# Designing a nanobody against an EthD family reductase

The target is an EthD family reductase from Sphingomonas: MITVTITYPNVEGATFDWGYYQRVHLPMVGQKLSPFGLTMASVFRGVDTAGGGKPQFIAMCLLTFADEQSGRNAMESEGAGELGKDVAKFTNIQPVVQFNKPID

The starting nanobody, numbered sequentially along its chain: DVQLVESGGGVVQPGGSLRLSCVASGYSVSKFIMGWYRQAPGKEREKVAHIGLSGSTKYADSAKGRFTISRDESKNTVYLQMNSLRPEDTAAYYCRARKIFSGVEYWGQGTLVTVSS

Predicted starting complex, target first:
């Protein structure tokens, strides 16, 4: 099992079009990545920090695949490239993409 | 700036072999999804093979069993070994480098492969 995290840091001057993200980008994530064994997708909107400040991330997307190779194949696919290109349609934030394994 | 330079094309008889090279500069080939594409006259460009960041390879059905993509990080080079060549393999062959989860890509200028008697 592997989880890919795609996070959108709340950098100075950040903009984020939630309407486009929810109506267009997220459905496209499902269409492009489900062929690679996407087993779970969780998406979060940042609210605040525990200290009451601005959230450190405007949005976080967690995509879980059955195994490491499936997740890597998905992210290296042409469809993931199209998803990466589509990011400019809803945000000026450069997303951070990381591969994560469960701890034993 | 990333530059990709292909070489190794030429004229070969059916059943012959060629080895194409794609030398990258400006960035490591291990940081890209590297691929070979081809375009015959009057046809659309089509994927032949790619090698991912982890070294995992994939091939078009037309290339399986005959072509091998490989990577030599020390020379910053990606290869396409083409065996058992057929007239329908005649095309311009292009090297492509892509960043993961991104619209960023680069293409070489191509190298010509002609398979004829």
């Amino acid at each position: 099992m592997i989880t890919v995290t795609i996070t959108y840091p709340n950098v100075e001057g950040a903009t984020f079009d939630w309407g486009y993200y929810q109506r267009v980008h997220l459905p496209m994530v499902g269409q492009k990545l489900s062929p690679f064994g996407l087993t779970m997708a969780s998406v979060f909107r940042g609210v605040d920090t525990a200290g009451g400040g601005k959230p450190q991330f405007i949005a976080m997307c967690l995509l879980t695949f059955a195994d490491e190779q499936s997740g890597r194949n998905a992210m290296e696919s042409e469809g993931a490239g199209e998803l990466g290109k589509d990011v400019a349609k809803f945000t000026n934030i450069q997303p951070v993409v990381q591969f994560n394994k469960p701890i034993d | 700036d990333v530059q990709l330079v292909e070489s190794g094309g030429g004229v070969v008889q059916p059943g012959g072999s060629l080895r194409l090279s794609c030398v990258a500069s400006g960035y490591s080939v291990s940081k890209f999804i590297m691929g070979w594409y081809r375009q015959a006259p009057g046809k659309e460009r089509e994927k032949v093979a790619h090698i991912g960041l982890s070294g995992s390879t994939k091939y078009a059905d037309s290339a399986k069993g005959r072509f091998t993509i490989s990577r030599d990080e020390s020379k910053n080079t990606v290869y396409l070994q083409m065996n058992s060549l057929r007239p329908e393999d005649t095309a311009a062959y292009y090297c492509r480098a892509r960043k993961i989860f991104s619209g960023v890509e680069y293409w070489g200028q191509g190298t010509l492969v002609t398979v004829s008697s």

All structures and effects described here come from computation, not experiment.

## CDR3 and its neighbours

Problem: Binder G52 grazes target E76, and binder I100 rests against target M75 and F99. What does G52S/I100F do?

Solution: The pair is predicted to be neutral, so the starting design remains the reference, the best so far. F100 adds contact with target E76 and V97, without evident benefit.

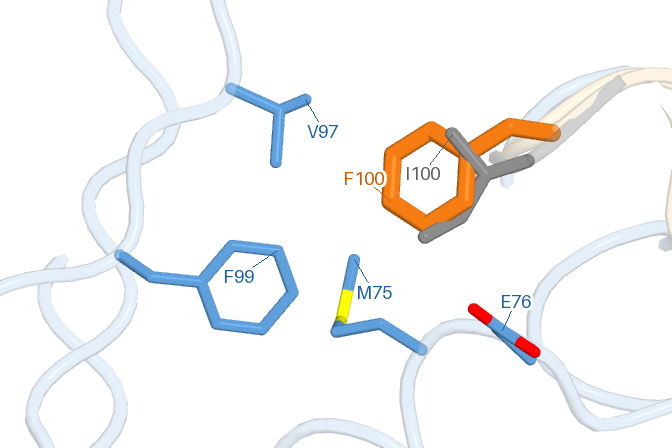
I100F beside target M75, E76, V97 and F99, with the old side chain gray, the new one orange and target residues blue. Throughout, dashed lines are the polar contacts of just the one model drawn; the text follows the consensus of the predictions, so the two can differ.

Problem: Binder F101 nestles among target I6, M75, L83, G84, V87, P95 and V97, while G52, S54 and G103 only brush the target. How does G52L/S54R/F101L/G103N fare?

Solution: It is predicted to bind far worse, and no reliable complex emerges. Leucine may fill the hydrophobic pocket less well than a ring, but any of these mutations could contribute.

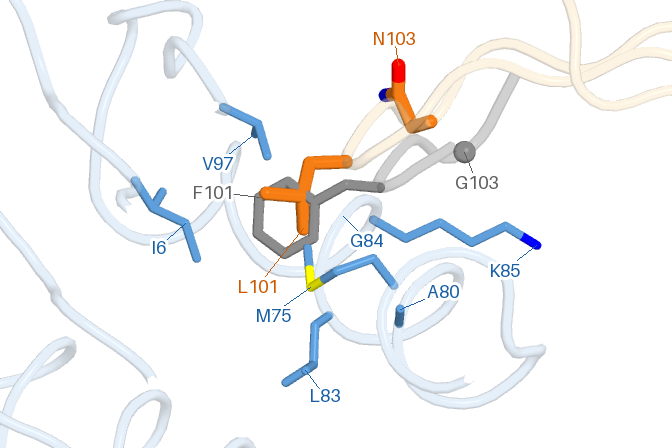
F101L and G103N near target I6, M75, L83, G84 and K85.

Problem: Binder S54 skims target R72 and E76, and binder R96 forms a salt bridge with target E78. What follows from S54R/R96Y?

Solution: Predicted affinity is much lower. R54 pairs with target E68, though it lies against the like-charged R72. Y96 makes no lasting contact and binder R98 also loses its bridge to E78, so weakened charge pairing there is a likely cause.

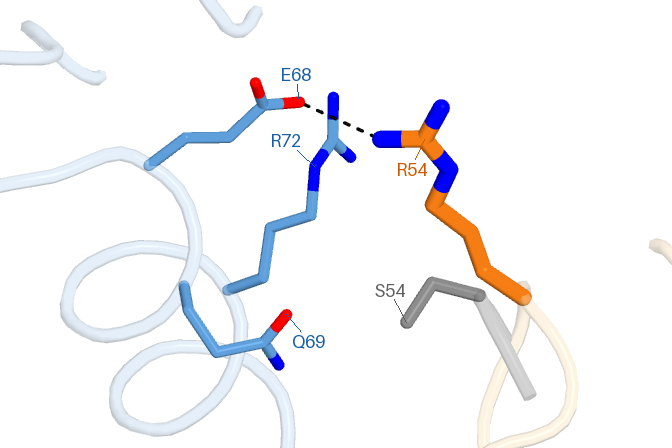
S54R with target E68, Q69 and R72.

Problem: Binder K31, K99 and V104 have no stable contacts, whereas I100 touches target M75 and F99. Is K31Y/K99Q/I100L/V104K expected to help?

Solution: It is expected to hurt badly, and the nanobody cannot be placed reliably. The old contacts do not explain why; CDR3 may change shape.

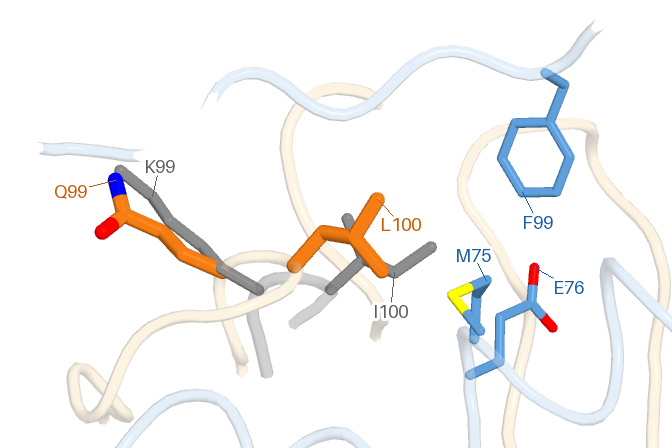
I100L and K99Q near target M75, E76 and F99.

Problem: Binder G52 sits at the edge of target E76, and I100 lies against target M75 and F99. What about G52S/I100V?

Solution: This design underperforms in silico. V100 keeps only M75, binder L53 loses its backbone hydrogen bond to target E76, and F101 leaves target P95 while gaining backbone bonds to M75 and G84. G52S also appeared in the neutral design, which points to valine, perhaps because it gives up contact without offering a polar group instead.

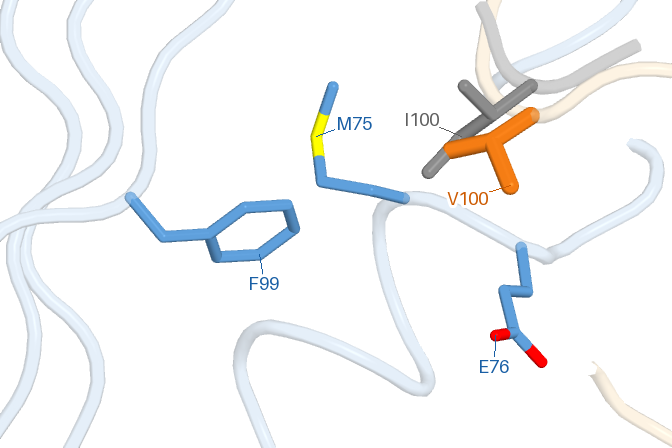
I100V beside target M75, E76 and F99.

Problem: G52S/F101D changes the binder glycine near target E76 and the ring in the pocket around target M75 and V97. What happens?

Solution: Predicted affinity falls sharply, with no trustworthy binding mode. Both earlier G52S designs kept one, so the likely cause is aspartate, whose charge is costly to bury among hydrophobic side chains.

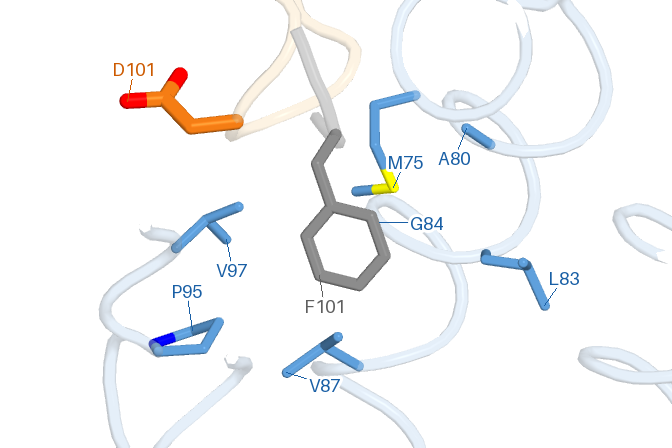
F101D laid onto the reference pose, with target M75, L83, V87, P95 and V97.

Problem: Binder S54 lightly touches target R72 and E76, and F101 occupies the pocket. How does S54G/F101W compare?

Solution: It is predicted to bind worse. W101 reaches target V29, L33 and A80 but leaves G84, V87 and P95, and binder R96 comes close to the like-charged target K85, which binder E105 now pairs with. The larger ring may fit awkwardly, although S54G could share the blame.

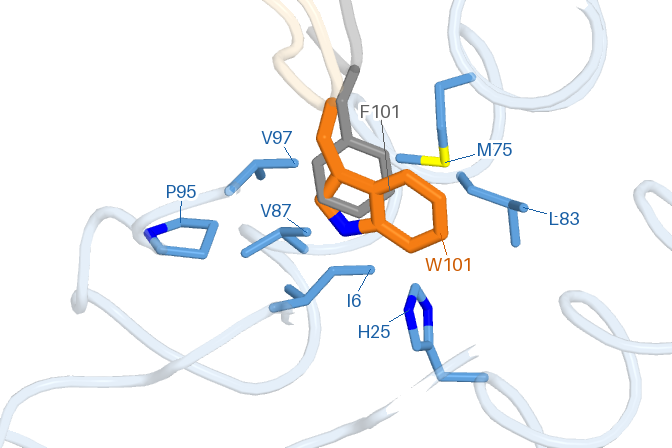
F101W among target I6, H25, M75, L83, V87 and V97.

Problem: Binder I33 leans on target E76, and I100 on target M75 and F99. What is the effect of I33M/I100A?

Solution: The pair is predicted to be strongly deleterious, leaving the complex uncertain. Alanine offers little surface and methionine is more flexible than isoleucine; either could loosen the fit.

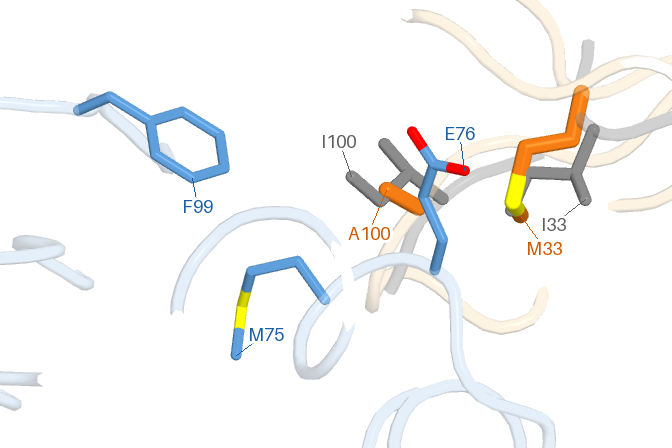
I100A and I33M near target M75, E76 and F99.

Problem: I33Y/R96Y replaces the binder isoleucine against target E76 and the arginine paired with target E78. How does it perform?

Solution: It underperforms severely in silico and yields no dependable complex. Both designs with R96Y have fared poorly, suggesting that E78 needs this positive partner, though Y33 may also crowd E76.

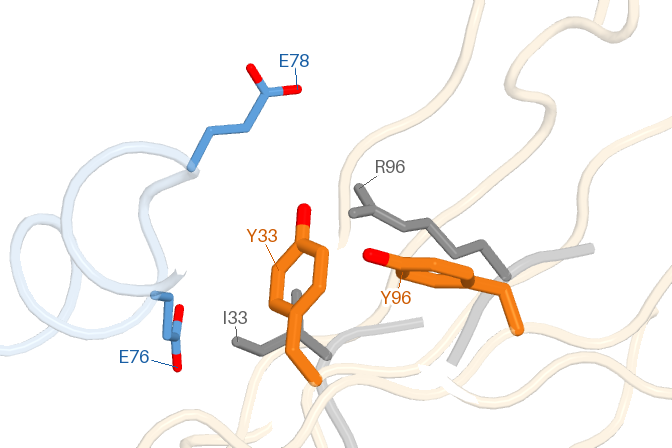
I33Y and R96Y with target E76 and E78.

## The pocket and its rim

Problem: Binder F101 sits in the hydrophobic pocket, and G103 grazes target G81, G84 and K85. What does F101Y/G103A bring?

Solution: Predicted affinity is higher, and this design becomes the reference. Y101 keeps the pocket contacts except P95 and hydrogen-bonds to target H25, while A103 settles against target K85. Binder Y37 and K47 also close on target E78, and H50 on E76. Tyrosine plausibly suits an oily pocket with a polar partner, but alanine may contribute too.

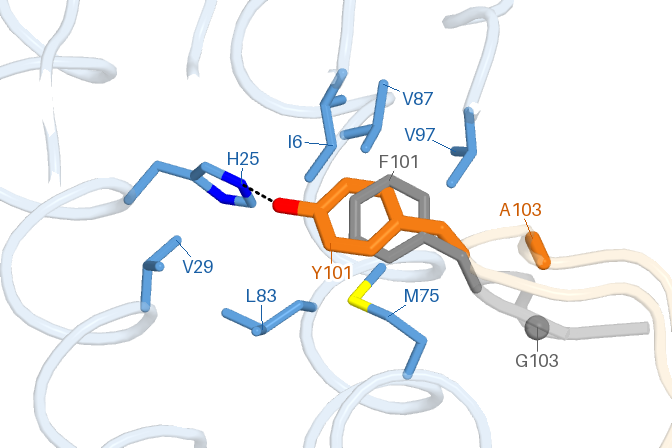
F101Y and G103A, with target I6, H25, M75, L83, V87 and V97.

Problem: Binder I33 contacts target E76, S54 skims R72 and E76, Y101 bonds to H25, and S102 brushes G81, G84, K85 and Q94. What comes of I33V/S54D/Y101F/S102F?

Solution: The design is predicted to bind much worse, with no credible placement. Phenylalanine at 101 was accommodated at the start, so the other mutations are suspect: F102 may crowd the rim, or target E76 may repel D54.

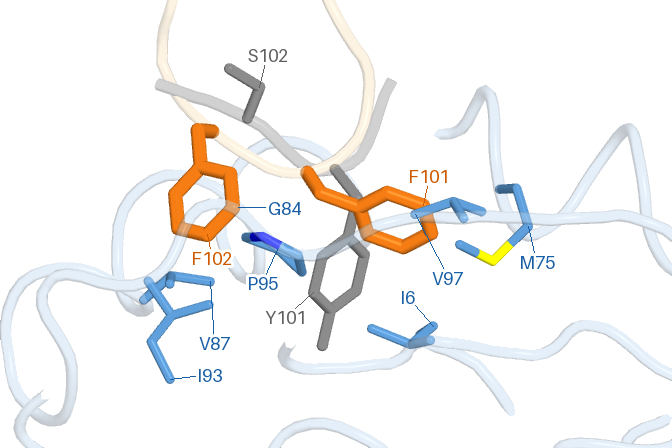
Y101F and S102F laid onto the reference pose, with target M75, G84, V87, I93 and P95.

Problem: Binder Y101 fills the pocket and S102 lies at its rim. How does Y101D/S102Y fare?

Solution: It is expected to hurt greatly. D101 touches only target V97, Y102 lies against target Q94, and binder R98 loses its bridge to target E78. A ring at the rim apparently cannot replace one inside the pocket.

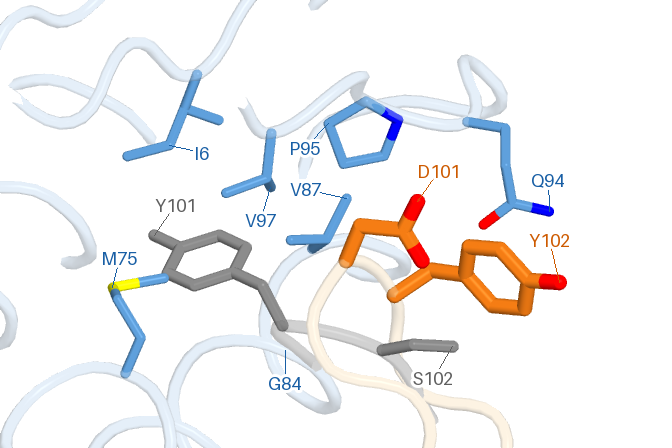
Y101D and S102Y near target M75, V87, Q94 and V97.

## Around target R72, E76 and E78

Problem: Binder I33 touches target E76, while R98 bonds to the backbone of target E76 and S77 and pairs with E78. What does I33L/R98N do?

Solution: Predicted affinity is lower. L33 still meets E76, but N98 holds no steady contact; binder L53 also loses its bond to E76, and I100 leaves target F99. Asparagine probably lacks the reach and charge needed here.

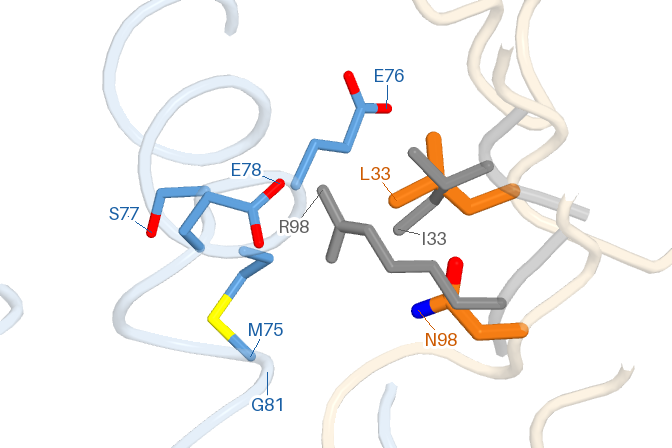
R98N and I33L with target E76, S77 and E78.

Problem: Binder S54 is only loosely in touch with the target, and K58 has no stable contact. What is predicted for S54R/K58Y?

Solution: It outperforms the reference in silico and takes its place. R54 lies along target R72 despite their like charges, and Y58 makes no lasting contact, so the contacts explain little. The result does strengthen the case against R96Y in the earlier S54R/R96Y design.

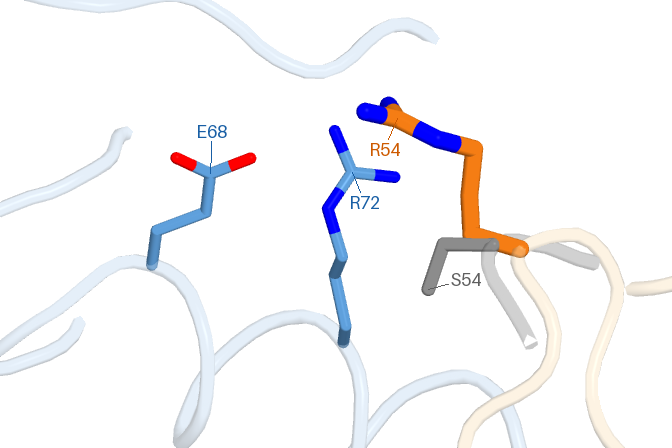
S54R beside target E68 and R72.

Problem: Binder K31 has no steady partner, R54 lies along target R72, K99 grazes target Q94, and I100 touches target M75, V97 and F99. How does K31Y/R54K/K99R/I100T compare?

Solution: The set is predicted to be beneficial and becomes the new reference. T100 leaves V97 and F99 but hydrogen-bonds to the backbone of M75, which the similarly sized valine side chain cannot do. K54 stays against R72, while Y31 and R99 make no stable contacts. Binder S56 switches its hydrogen bond from target Q69 to E76, and L53 loses its own to E76. The threonine bond may help, but no mutation is isolated.

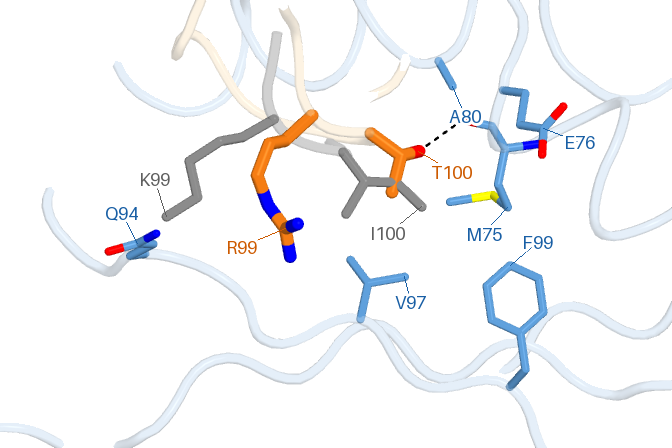
I100T and K99R near target M75, E76, Q94, V97 and F99.

## CDR2 together with the pocket

Problem: Binder G52 grazes target E76, K54 rests on R72, R96 pairs with E78 near K85, and Y101 bonds to H25. What results from G52A/K54Y/R96V/Y101F?

Solution: Predicted affinity drops steeply, and the binding mode is unresolved. The mutations remove both a charged partner for E78 and the hydroxyl that meets H25, and either loss could matter.

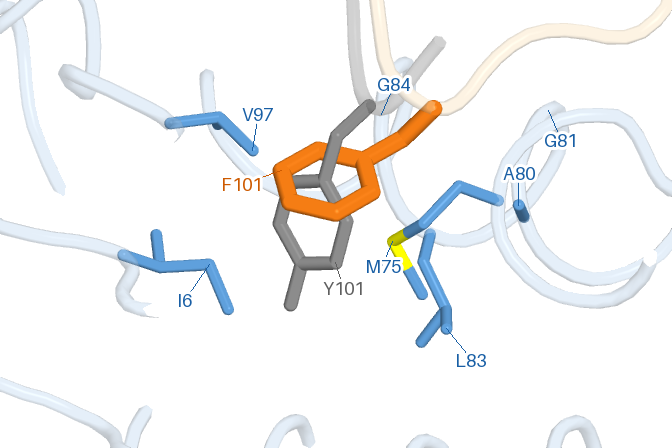
Y101F among target I6, M75, L83, G84 and V97.

Problem: Binder L53 lightly touches target E76, and Y101 spans the pocket. What about L53Y/Y101N?

Solution: It is predicted to bind far worse, with no convincing complex. Small, polar asparagine probably leaves the pocket underfilled, although Y53 is untested alone.

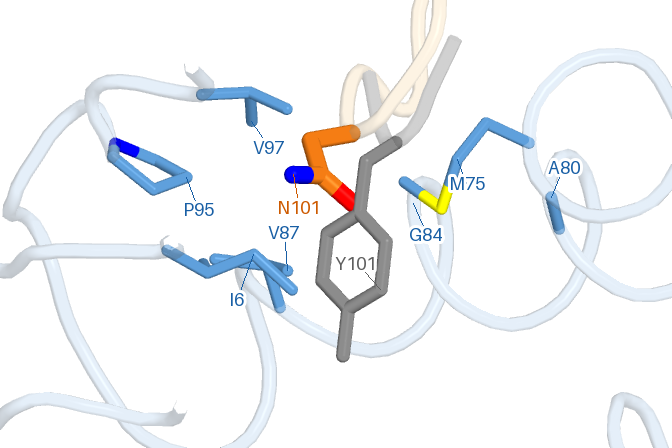
Y101N near target I6, M75, V87, P95 and V97.

## What this target wants

The best design carries K31Y/S54K/K58Y/K99R/I100T/F101Y/G103A and is predicted to bind far better than the start, with a confidently modelled interface.

Its sequence is: DVQLVESGGGVVQPGGSLRLSCVASGYSVSYFIMGWYRQAPGKEREKVAHIGLKGSTYYADSAKGRFTISRDESKNTVYLQMNSLRPEDTAAYYCRARRTYSAVEYWGQGTLVTVSS

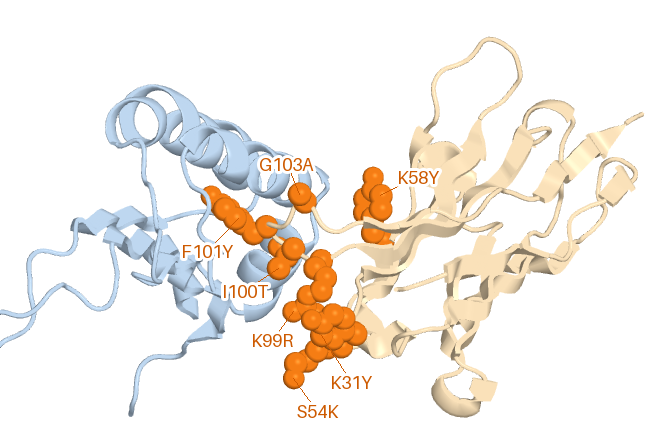
The final complex, with the target pale blue, the binder pale orange and side chains that differ from the start as orange spheres.

The predictions favor an aromatic ring at binder position 101, in the pocket lined by target I6, M75, L83, V87 and V97. The best designs use tyrosine, which also bonds to target H25. They also favor arginines at binder 96 and 98, which join Y37 and K47 around target E78.

Supporting positions are less certain because mutations came in groups. The best design keeps binder I33 against target E76, with threonine at 100 bonding to the M75 backbone, alanine at 103 against K85, and a long basic side chain at 54 along R72.

The predictions argue against removing the charge at 96 or 98, or putting leucine, tryptophan, aspartate or asparagine at 101. Every design that replaced I33 or put a ring at 102 also underperformed in silico, though always alongside other mutations.